# Fitting a nanobody to an OmpA-like domain

A tryptophan in a loop rich in serine and glycine marks this site on an OmpA-like domain-containing protein from Pseudoalteromonas.

Target sequence: MRETLFIICLLFSGAAAAATESSSQSKINKLYSYSEYGGGDVIVKLSGNGPSCLAGYWLKKTDPGFQANLSILLAAYHANKDIVVTGHTDQIWSGSSGKYCHVYSVSYR

Starting nanobody: QVQLVESGGGLVQPGGSLRLSCAASGITSGGYSAGWYRQAPGKQRELVARSDLIDPPEYADSVKGRFTISRDNDKSTVYLQMNSLKPEDTAVYYCNINYRLSGSYRALESWGQGTQVTVSS

The two are predicted to dock like this:
């Protein structure tokens, strides 16, 4: 009797899931506002960025949450408050070669 | 409507220096990231130097310590200072500007027509 080995090749065509990553709980190191690039992009760098978002995070002015997130960042910066930033690891800022992730959320901790 | 005009190329002996200029029009100062690329005959275009909006300039390993990128945002001009030139630096040098429209994730690119640099004894 010959055993016939059937190799079933499963083609996994998973759509790349949008991935988010949270920073460590940390303070704002730098905050930049670009009045013209991207129509008003904002950059935040933390003392403890995420492992994929190595350089920091960016906000797009046309996002519905832009003003709320910017307000939280400004308050945290002036109060020297620890925050967590969660960013989209697949939406990298085009203004630098560094990996700045597009902000999903900003929270106090 | 962004237009880029390179200048400053030419023929130079090994060990010599050149300064390339890239004048940008149709874009506001500071609203772009910029870089220099080069293409030698029969080779792929490669990054030489890039001046990002926030991070330190990036250089190809082959030019580190010899080339310096800088910019004058008031004049919308990007420079490449090339020192200690070698025959392997012979190429057409292209200016590149990367800018992003509001509301888009994707950057747009503009390229100059290129300026020839020839390093020959």
């Amino acid at each position: 009797m010959r055993e016939t080995l059937f190799i079933i090749c499963l083609l996994f065509s998973g759509a790349a899931a949008a991935a988010t990553e949270s920073s460590s709980q940390s303070k704002i190191n730098k905050l930049y506002s670009y009045s013209e690039y991207g129509g008003g992009d904002v950059i935040v760098k933390l003392s403890g960025n995420g492992p994929s978002c190595l350089a920091g995070y960016w906000l797009k002015k046309t996002d519905p949450g832009f003003q709320a997130n910017l307000s939280i960042l400004l308050a945290a910066y002036h109060a020297n408050k620890d925050i967590v930033v969660t960013g989209h690891t697949d939406q990298i800022w085009s203004g630098s070669s560094g990996k700045y992730c597009h902000v999903y959320s900003v929270s106090y901790r | 409507q962004v237009q880029l005009v390179e200048s400053g190329g030419g023929l130079v002996q090994p060990g010599g220096s050149l300064r390339l200029s890239c004048a940008a029009s149709g874009i506001t100062s500071g609203g772009y990231s910029a870089g220099w690329y080069r293409q030698a005959p029969g080779k792929q275009r490669e990054l030489v130097a890039r001046s990002d909006l926030i991070d330190p300039p990036e250089y190809a390993d082959s030019v580190k310590g010899r080339f310096t990128i800088s910019r004058d945002n008031d004049k919308s001009t990007v420079y490449l200072q090339m020192n200690s030139l070698k025959p392997e630096d012979t190429a057409v040098y292209y200016c590149n500007i990367n800018y992003r429209l509001s509301g888009s994730y994707r950057a747009l690119e503009s390229w100059g027509q290129g300026t020839q640099v020839t390093v020959s004894s």

Every structure and outcome here is a model's prediction, not a measurement. Residues are numbered sequentially along each chain, not by an antibody scheme.

Initially, the binder's CDR2 loop lies against target Trp93 and nearby tyrosines, CDR3 reaches target Asp41 and Trp58, and CDR1 meets target Glu36. Each step mutates the running best, at first the starting nanobody, and only improvements are carried forward.

## CDR2 and the surrounding rim

Are Leu53Thr, Leu101Asn and Ser102Thr likely to make the binder stickier toward the target? No, it is predicted to be less sticky. Binder Leu53 normally nestles against target Tyr34, Tyr37, Trp93 and Gly95, while the other positions only graze the surface. No reliable pose emerges, but small, polar threonine may suit those rings poorly.

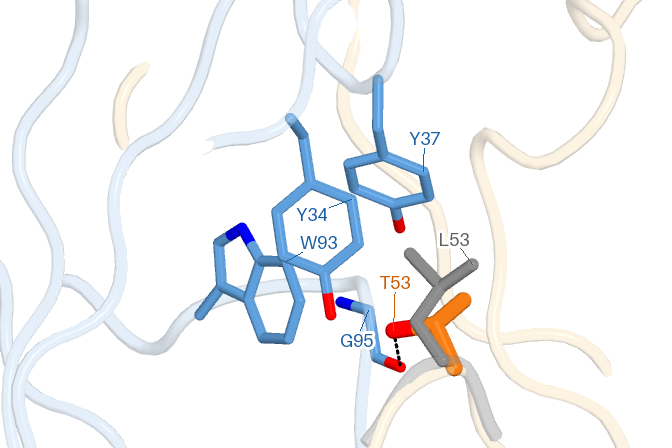
Leu53Thr by target Tyr34, Tyr37 and Trp93, with the old side chain gray, the new orange and target residues blue. Dashes in these pictures mark polar contacts in a single prediction; the text counts only contacts that most of the models share.

Would you rate Gly31Val, Tyr32Leu, Asp52Val and Gly103Asn as positive, negative or null for affinity? Strongly negative, the prediction says. Valine cannot keep binder Asp52's hydrogen bonds to target Ser97, and replacing glycines may strain the loops. With no trustworthy structure, the cause stays open.

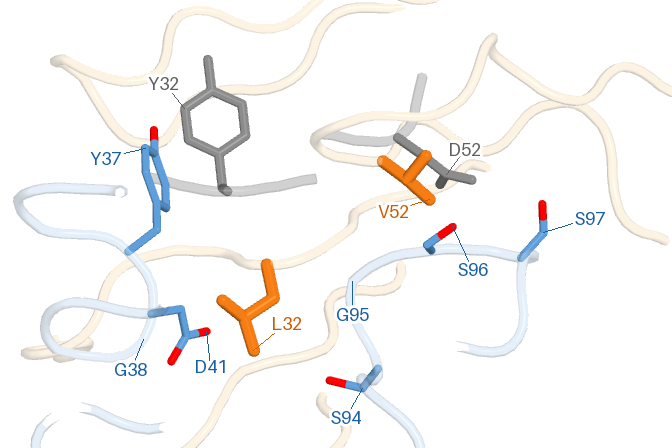
Asp52Val and Tyr32Leu by target Tyr37, Ser96 and Ser97.

What are Ser29Phe and Gly31Pro likely to do to binding? They are expected to diminish it. Both positions only brush the target, yet the pose shifts, and binder Asp55 loses its salt bridge to target Lys45 and hydrogen bonds to target Ser96 and Tyr100. Reshaping CDR1 seems to disturb CDR2.

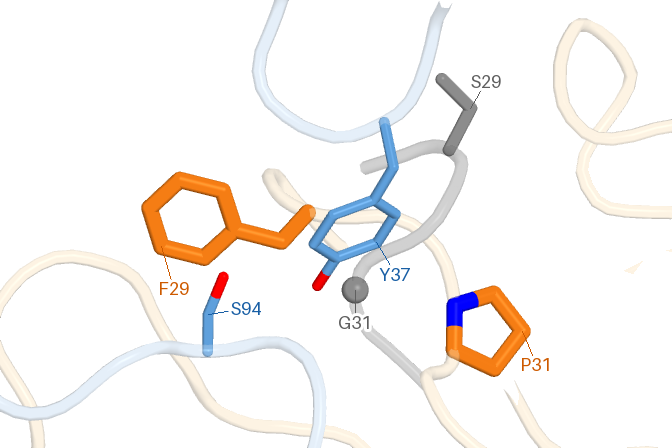
Gly31Pro and Ser29Phe by target Tyr37 and Ser94, with the old binder overlaid on the new pose.

Should Leu53Asn, Ser102Gly and Ser104Thr make the binder stickier? No, far less sticky in the model, which finds no convincing pose. The serines make only glancing contact, so the likelier cost is a polar amide replacing leucine among the target's aromatic rings.

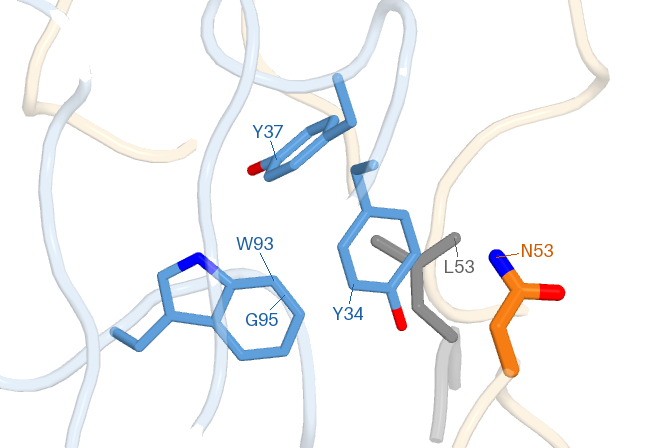
Leu53Asn by target Tyr34, Tyr37 and Trp93.

How do Tyr32His, Leu53Val and Ser102Thr rate for affinity? Negative, by prediction. Binder Tyr32 and Ser102 are peripheral, which again points to Leu53. Valine is hydrophobic but may be too short to reach target Trp93, though the new pose is too uncertain to tell.

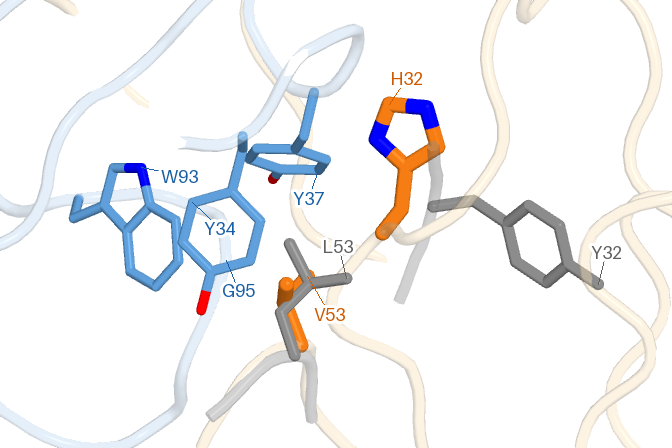
Leu53Val and Tyr32His by target Tyr34, Tyr37 and Trp93.

## The target's strands and serine-rich loop

What might Thr28Gln, Tyr32Phe and Tyr105Gln do to binding? Likely nothing, the model says, so they are not kept. Binder position 28 loses its hydrogen bond to target Glu36, and position 32 still skims target Tyr37. Binder Tyr105 covers target Trp58, Lys60, Gln91 and His102, whereas glutamine merely brushes that lysine. Visible contacts can apparently be worth little.

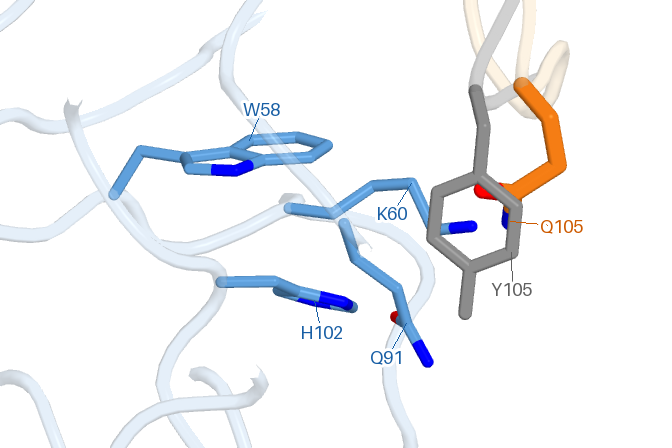
Tyr105Gln by target Trp58, Lys60, Gln91 and His102.

Are Gly31Asn, Ile54Tyr, Asp55Ile and Tyr105Thr likely to add stickiness? No, a large loss is predicted, with no dependable pose. Binder Ile54 fits against target Tyr32, Ile43 and Tyr100, where tyrosine may be too bulky. Binder Asp55's charge and Tyr105's ring also go, so blame cannot be assigned.

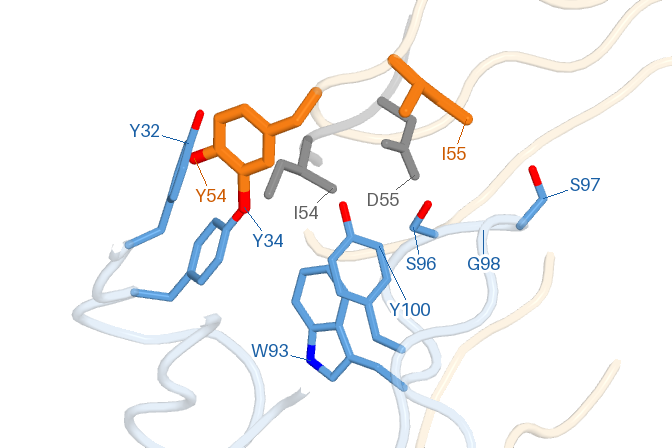
Ile54Tyr and Asp55Ile by target Tyr32, Ser96 and Tyr100.

Are Asp52Phe and Ser102Ala positive, negative or null for affinity? Positive, as modelled, and both enter the running best. Binder Phe52 lies against target Ser96 and Ser97, giving up aspartate's hydrogen bonds, while binder Ala102 stays peripheral. New hydrogen bonds join the backbones of binder Gly30 and Ile54 to target Glu36 and Ser96, respectively, and binder Asn98 to target Tyr37, although Ile54 leaves target Ile43. The ring may seat CDR2 better, but neither mutation is tested alone.

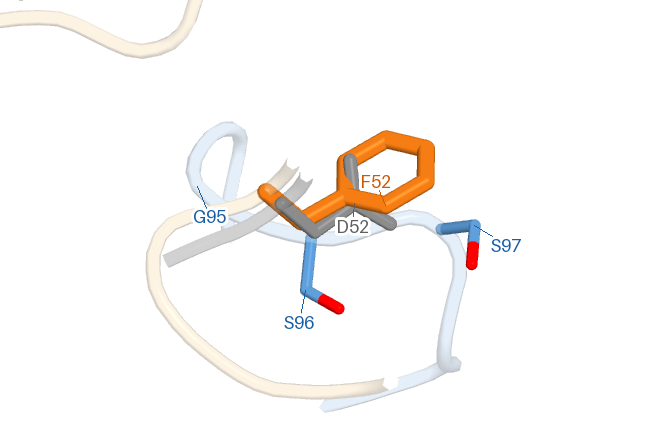
Asp52Phe by target Gly95, Ser96 and Ser97.

What should Phe52Ala, Ile54Val, Arg100Phe and Tyr105Asn do to binding? Diminish it sharply, in a prediction that yields no firm pose. Smaller CDR2 side chains offer less packing surface, and phenylalanine cannot replace binder Arg100's salt bridge to target Asp41. Either could contribute.

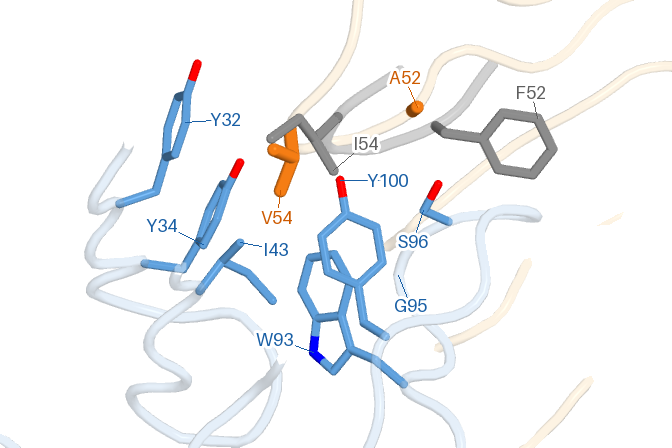
Ile54Val and Phe52Ala by target Tyr32, Trp93 and Ser96.

Will Gly31Tyr, Leu53Phe, Arg100Lys and Gly103Pro make the binder stickier? No, it is computed to be much less sticky and cannot be placed reliably. Lysine keeps the charge but lacks arginine's flat, branched tip, which may suit target Asp41 and Trp58. The added rings could also crowd or distort the loops.

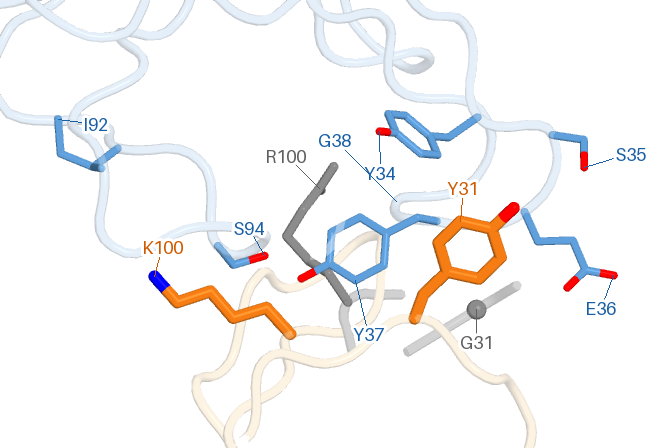
Arg100Lys and Gly31Tyr by target Glu36, Tyr37 and Gly38.

How would you rate Ser33Ile and Leu101Val for affinity? Null, by prediction, so the running best stands. Binder Ile33 only grazes target Tyr37, Ser94 and Gly95, and binder Val101 makes no lasting contact. The hydrogen bond from binder Asn98 to target Tyr37 disappears at no evident cost.

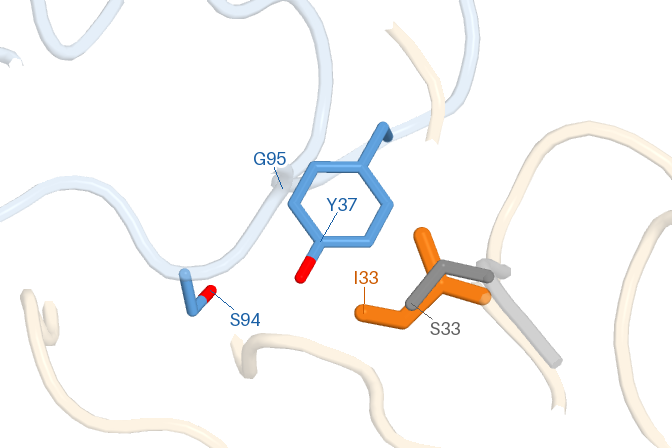
Ser33Ile by target Tyr37, Ser94 and Gly95.

## The aromatic patch and its edges

What are Leu53Val, Ile54Asn, Tyr105Phe and Ala107Thr likely to do to binding? They are predicted to diminish it greatly. Binder Phe105 still covers target Trp58, and binder Thr107 presses on target Ser94, but binder Val53 misses target Trp93. Binder Asn54 hydrogen-bonds to target Tyr34 and Tyr100 while leaving target Tyr32. Polar bonds here may not repay lost hydrophobic packing.

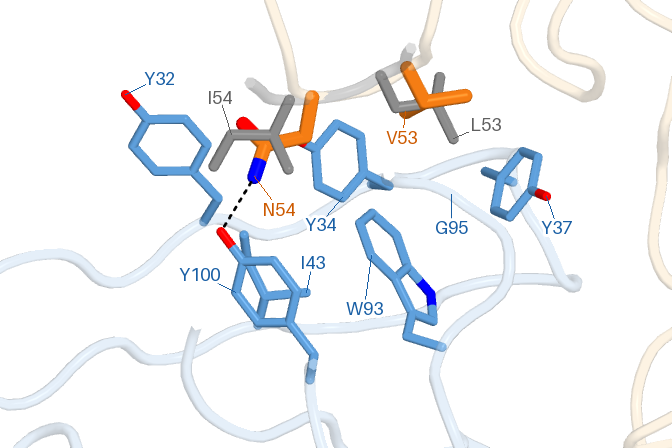
Ile54Asn and Leu53Val by target Tyr34, Trp93 and Tyr100.

Are Ile54Leu, Asn98Leu, Tyr99Arg and Tyr105Ile likely to make the binder stickier? Yes, stickier in the model, and all are carried forward. Binder Leu54 keeps its aromatic neighbors, reaches target Ile43 and bonds backbone to backbone with target Gly95. Binder Ile105 spans target Trp58, Lys60, Gln91 and His102, while binder Leu98 and Arg99 make only light contact. Leucine's shape may fit position 54 better, though its share is not isolated.

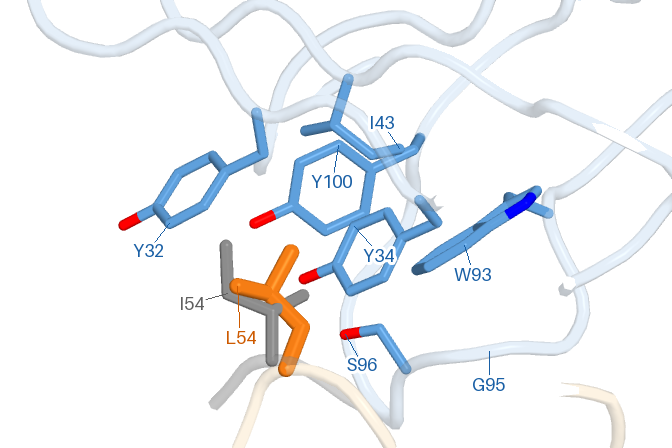
Ile54Leu by target Tyr32, Ile43, Trp93 and Tyr100.

Do Ser33Val, Asp55Ala and Gly103Gln rate as positive, negative or null? Positive for computed affinity, and all join the running best. Binder Val33 rests on target Gly95, and binder Gln103 on target Thr62. Alanine gives up binder Asp55's hydrogen bonds to target Ser96 and Ser97, while binder Leu54's backbone now bonds to that Ser96. Added packing may help, as may removing a charge that is costly to strip of water.

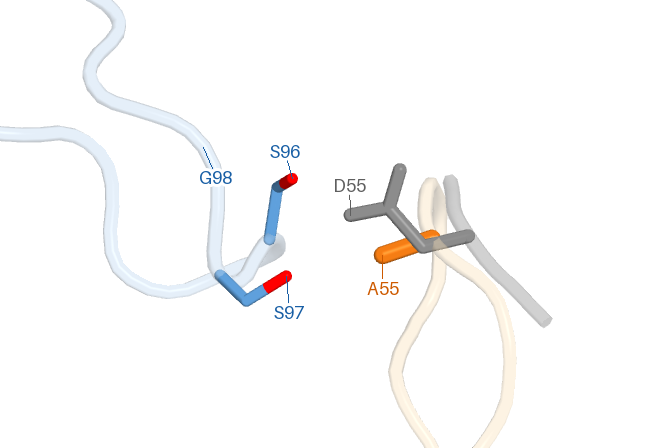
Asp55Ala by target Ser96, Ser97 and Gly98.

## Across CDR3 and CDR2

What will Ile105Tyr and Ala107Leu do to binding? The model expects them to diminish it sharply. Binder Tyr105 keeps the packing and adds hydrogen bonds to target Gln91 and His102, and binder Leu107 meets target Ser94. These contacts do not explain the loss, though a larger residue at 107 might strain the fit.

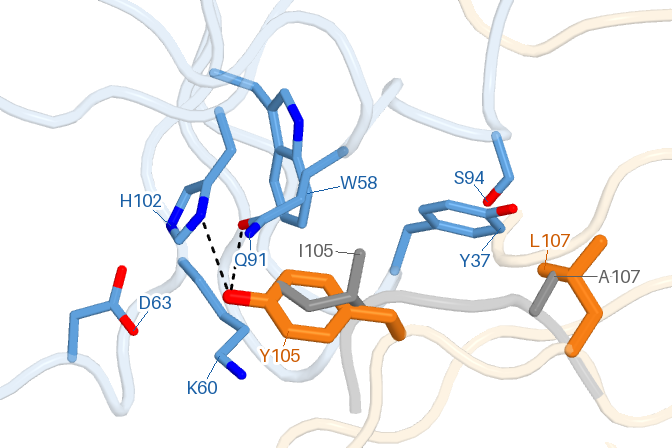
Ile105Tyr and Ala107Leu by target Gln91, Ser94 and His102.

Might Leu53Ile and Leu54Gly make the binder stickier? No, less sticky, by prediction. Binder Ile53 retains leucine's contacts, but glycine has no side chain to lay against target Tyr32, Ile43, Trp93 and Tyr100. That uncovered patch is the likelier cause.

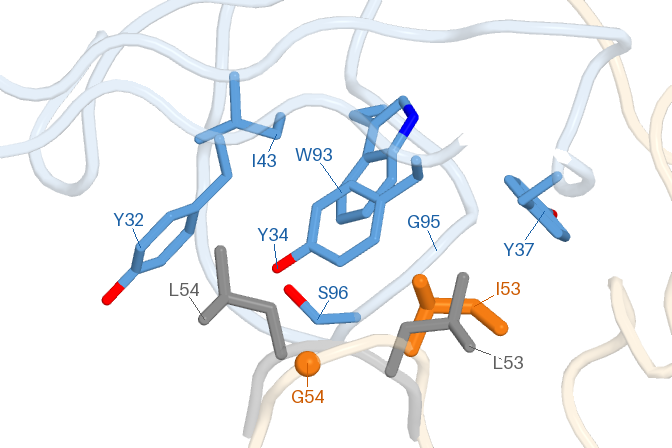
Leu53Ile and Leu54Gly by target Tyr32, Ile43 and Trp93.

How do Leu53Phe, Arg99Ser and Arg100Thr rate for affinity? Strongly negative, as computed. Binder Phe53 stays among the aromatic rings and binder Ser99 remains peripheral, but binder Leu54 slips off target Trp93. Threonine loses binder Arg100's salt bridge to target Asp41, bonding to target Gly38 and packing against target Trp58, plausibly the main cost.

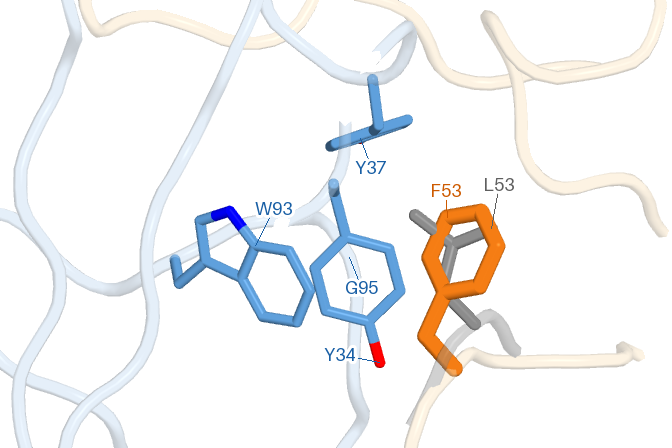
Leu53Phe by target Tyr34, Tyr37 and Trp93.

What are Val33Lys, Arg100Tyr and Ile105Asn likely to do to binding? Diminish it greatly, according to a prediction with no credible pose. Tyrosine cannot form the salt bridge to target Asp41, lysine may crowd target Gly95, and asparagine offers target Trp58 less hydrophobic surface.

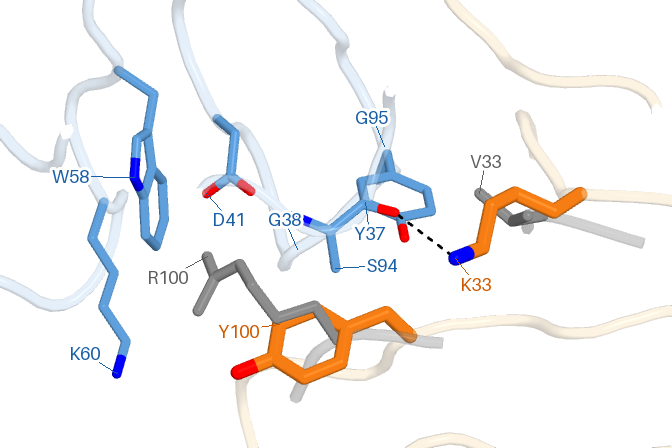
Arg100Tyr and Val33Lys by target Asp41, Trp58 and Gly95.

## The whole interface

The best design overall carries Ser33Val, Asp52Phe, Ile54Leu, Asp55Ala, Asn98Leu, Tyr99Arg, Ser102Ala, Gly103Gln and Tyr105Ile. It is predicted to bind far better than the start, with a confidently modelled interface.

Final sequence: QVQLVESGGGLVQPGGSLRLSCAASGITSGGYVAGWYRQAPGKQRELVARSFLLAPPEYADSVKGRFTISRDNDKSTVYLQMNSLKPEDTAVYYCNILRRLAQSIRALESWGQGTQVTVSS

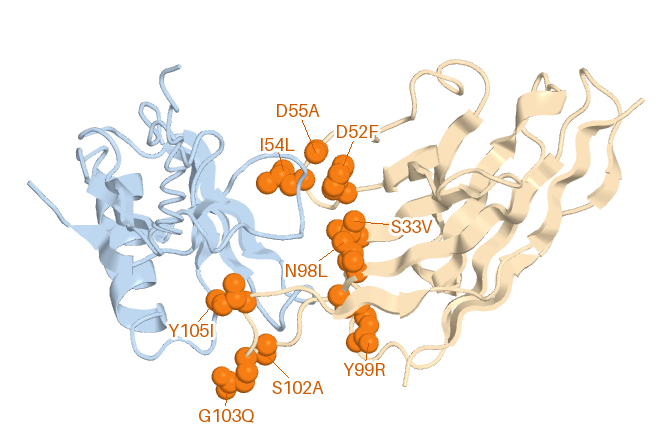
The final complex, with the target pale blue, the binder pale orange and side chains that differ from the start as orange spheres.

The predictions favor a hydrophobic CDR2: Phe52 over the target's serine-rich loop, Leu53 against target Tyr37 and Trp93, and Leu54 against target Tyr32, Ile43, Trp93 and Tyr100, with both leucine backbones bonded to target Gly95. In CDR3 they favor Arg100, paired with target Asp41 and lying on target Trp58. Binder Val33, Gln103 and Ile105 add packing around this core, and position 55 needs no charge.

They disfavor replacing binder Leu53 or Arg100, putting a smaller, polar or aromatic residue at 54, and enlarging binder Ala107. These mutations always come with others, so each warning is an inference. On this target, hydrophobic fit and the arginine salt bridge appear to be better guides than extra side-chain hydrogen bonds.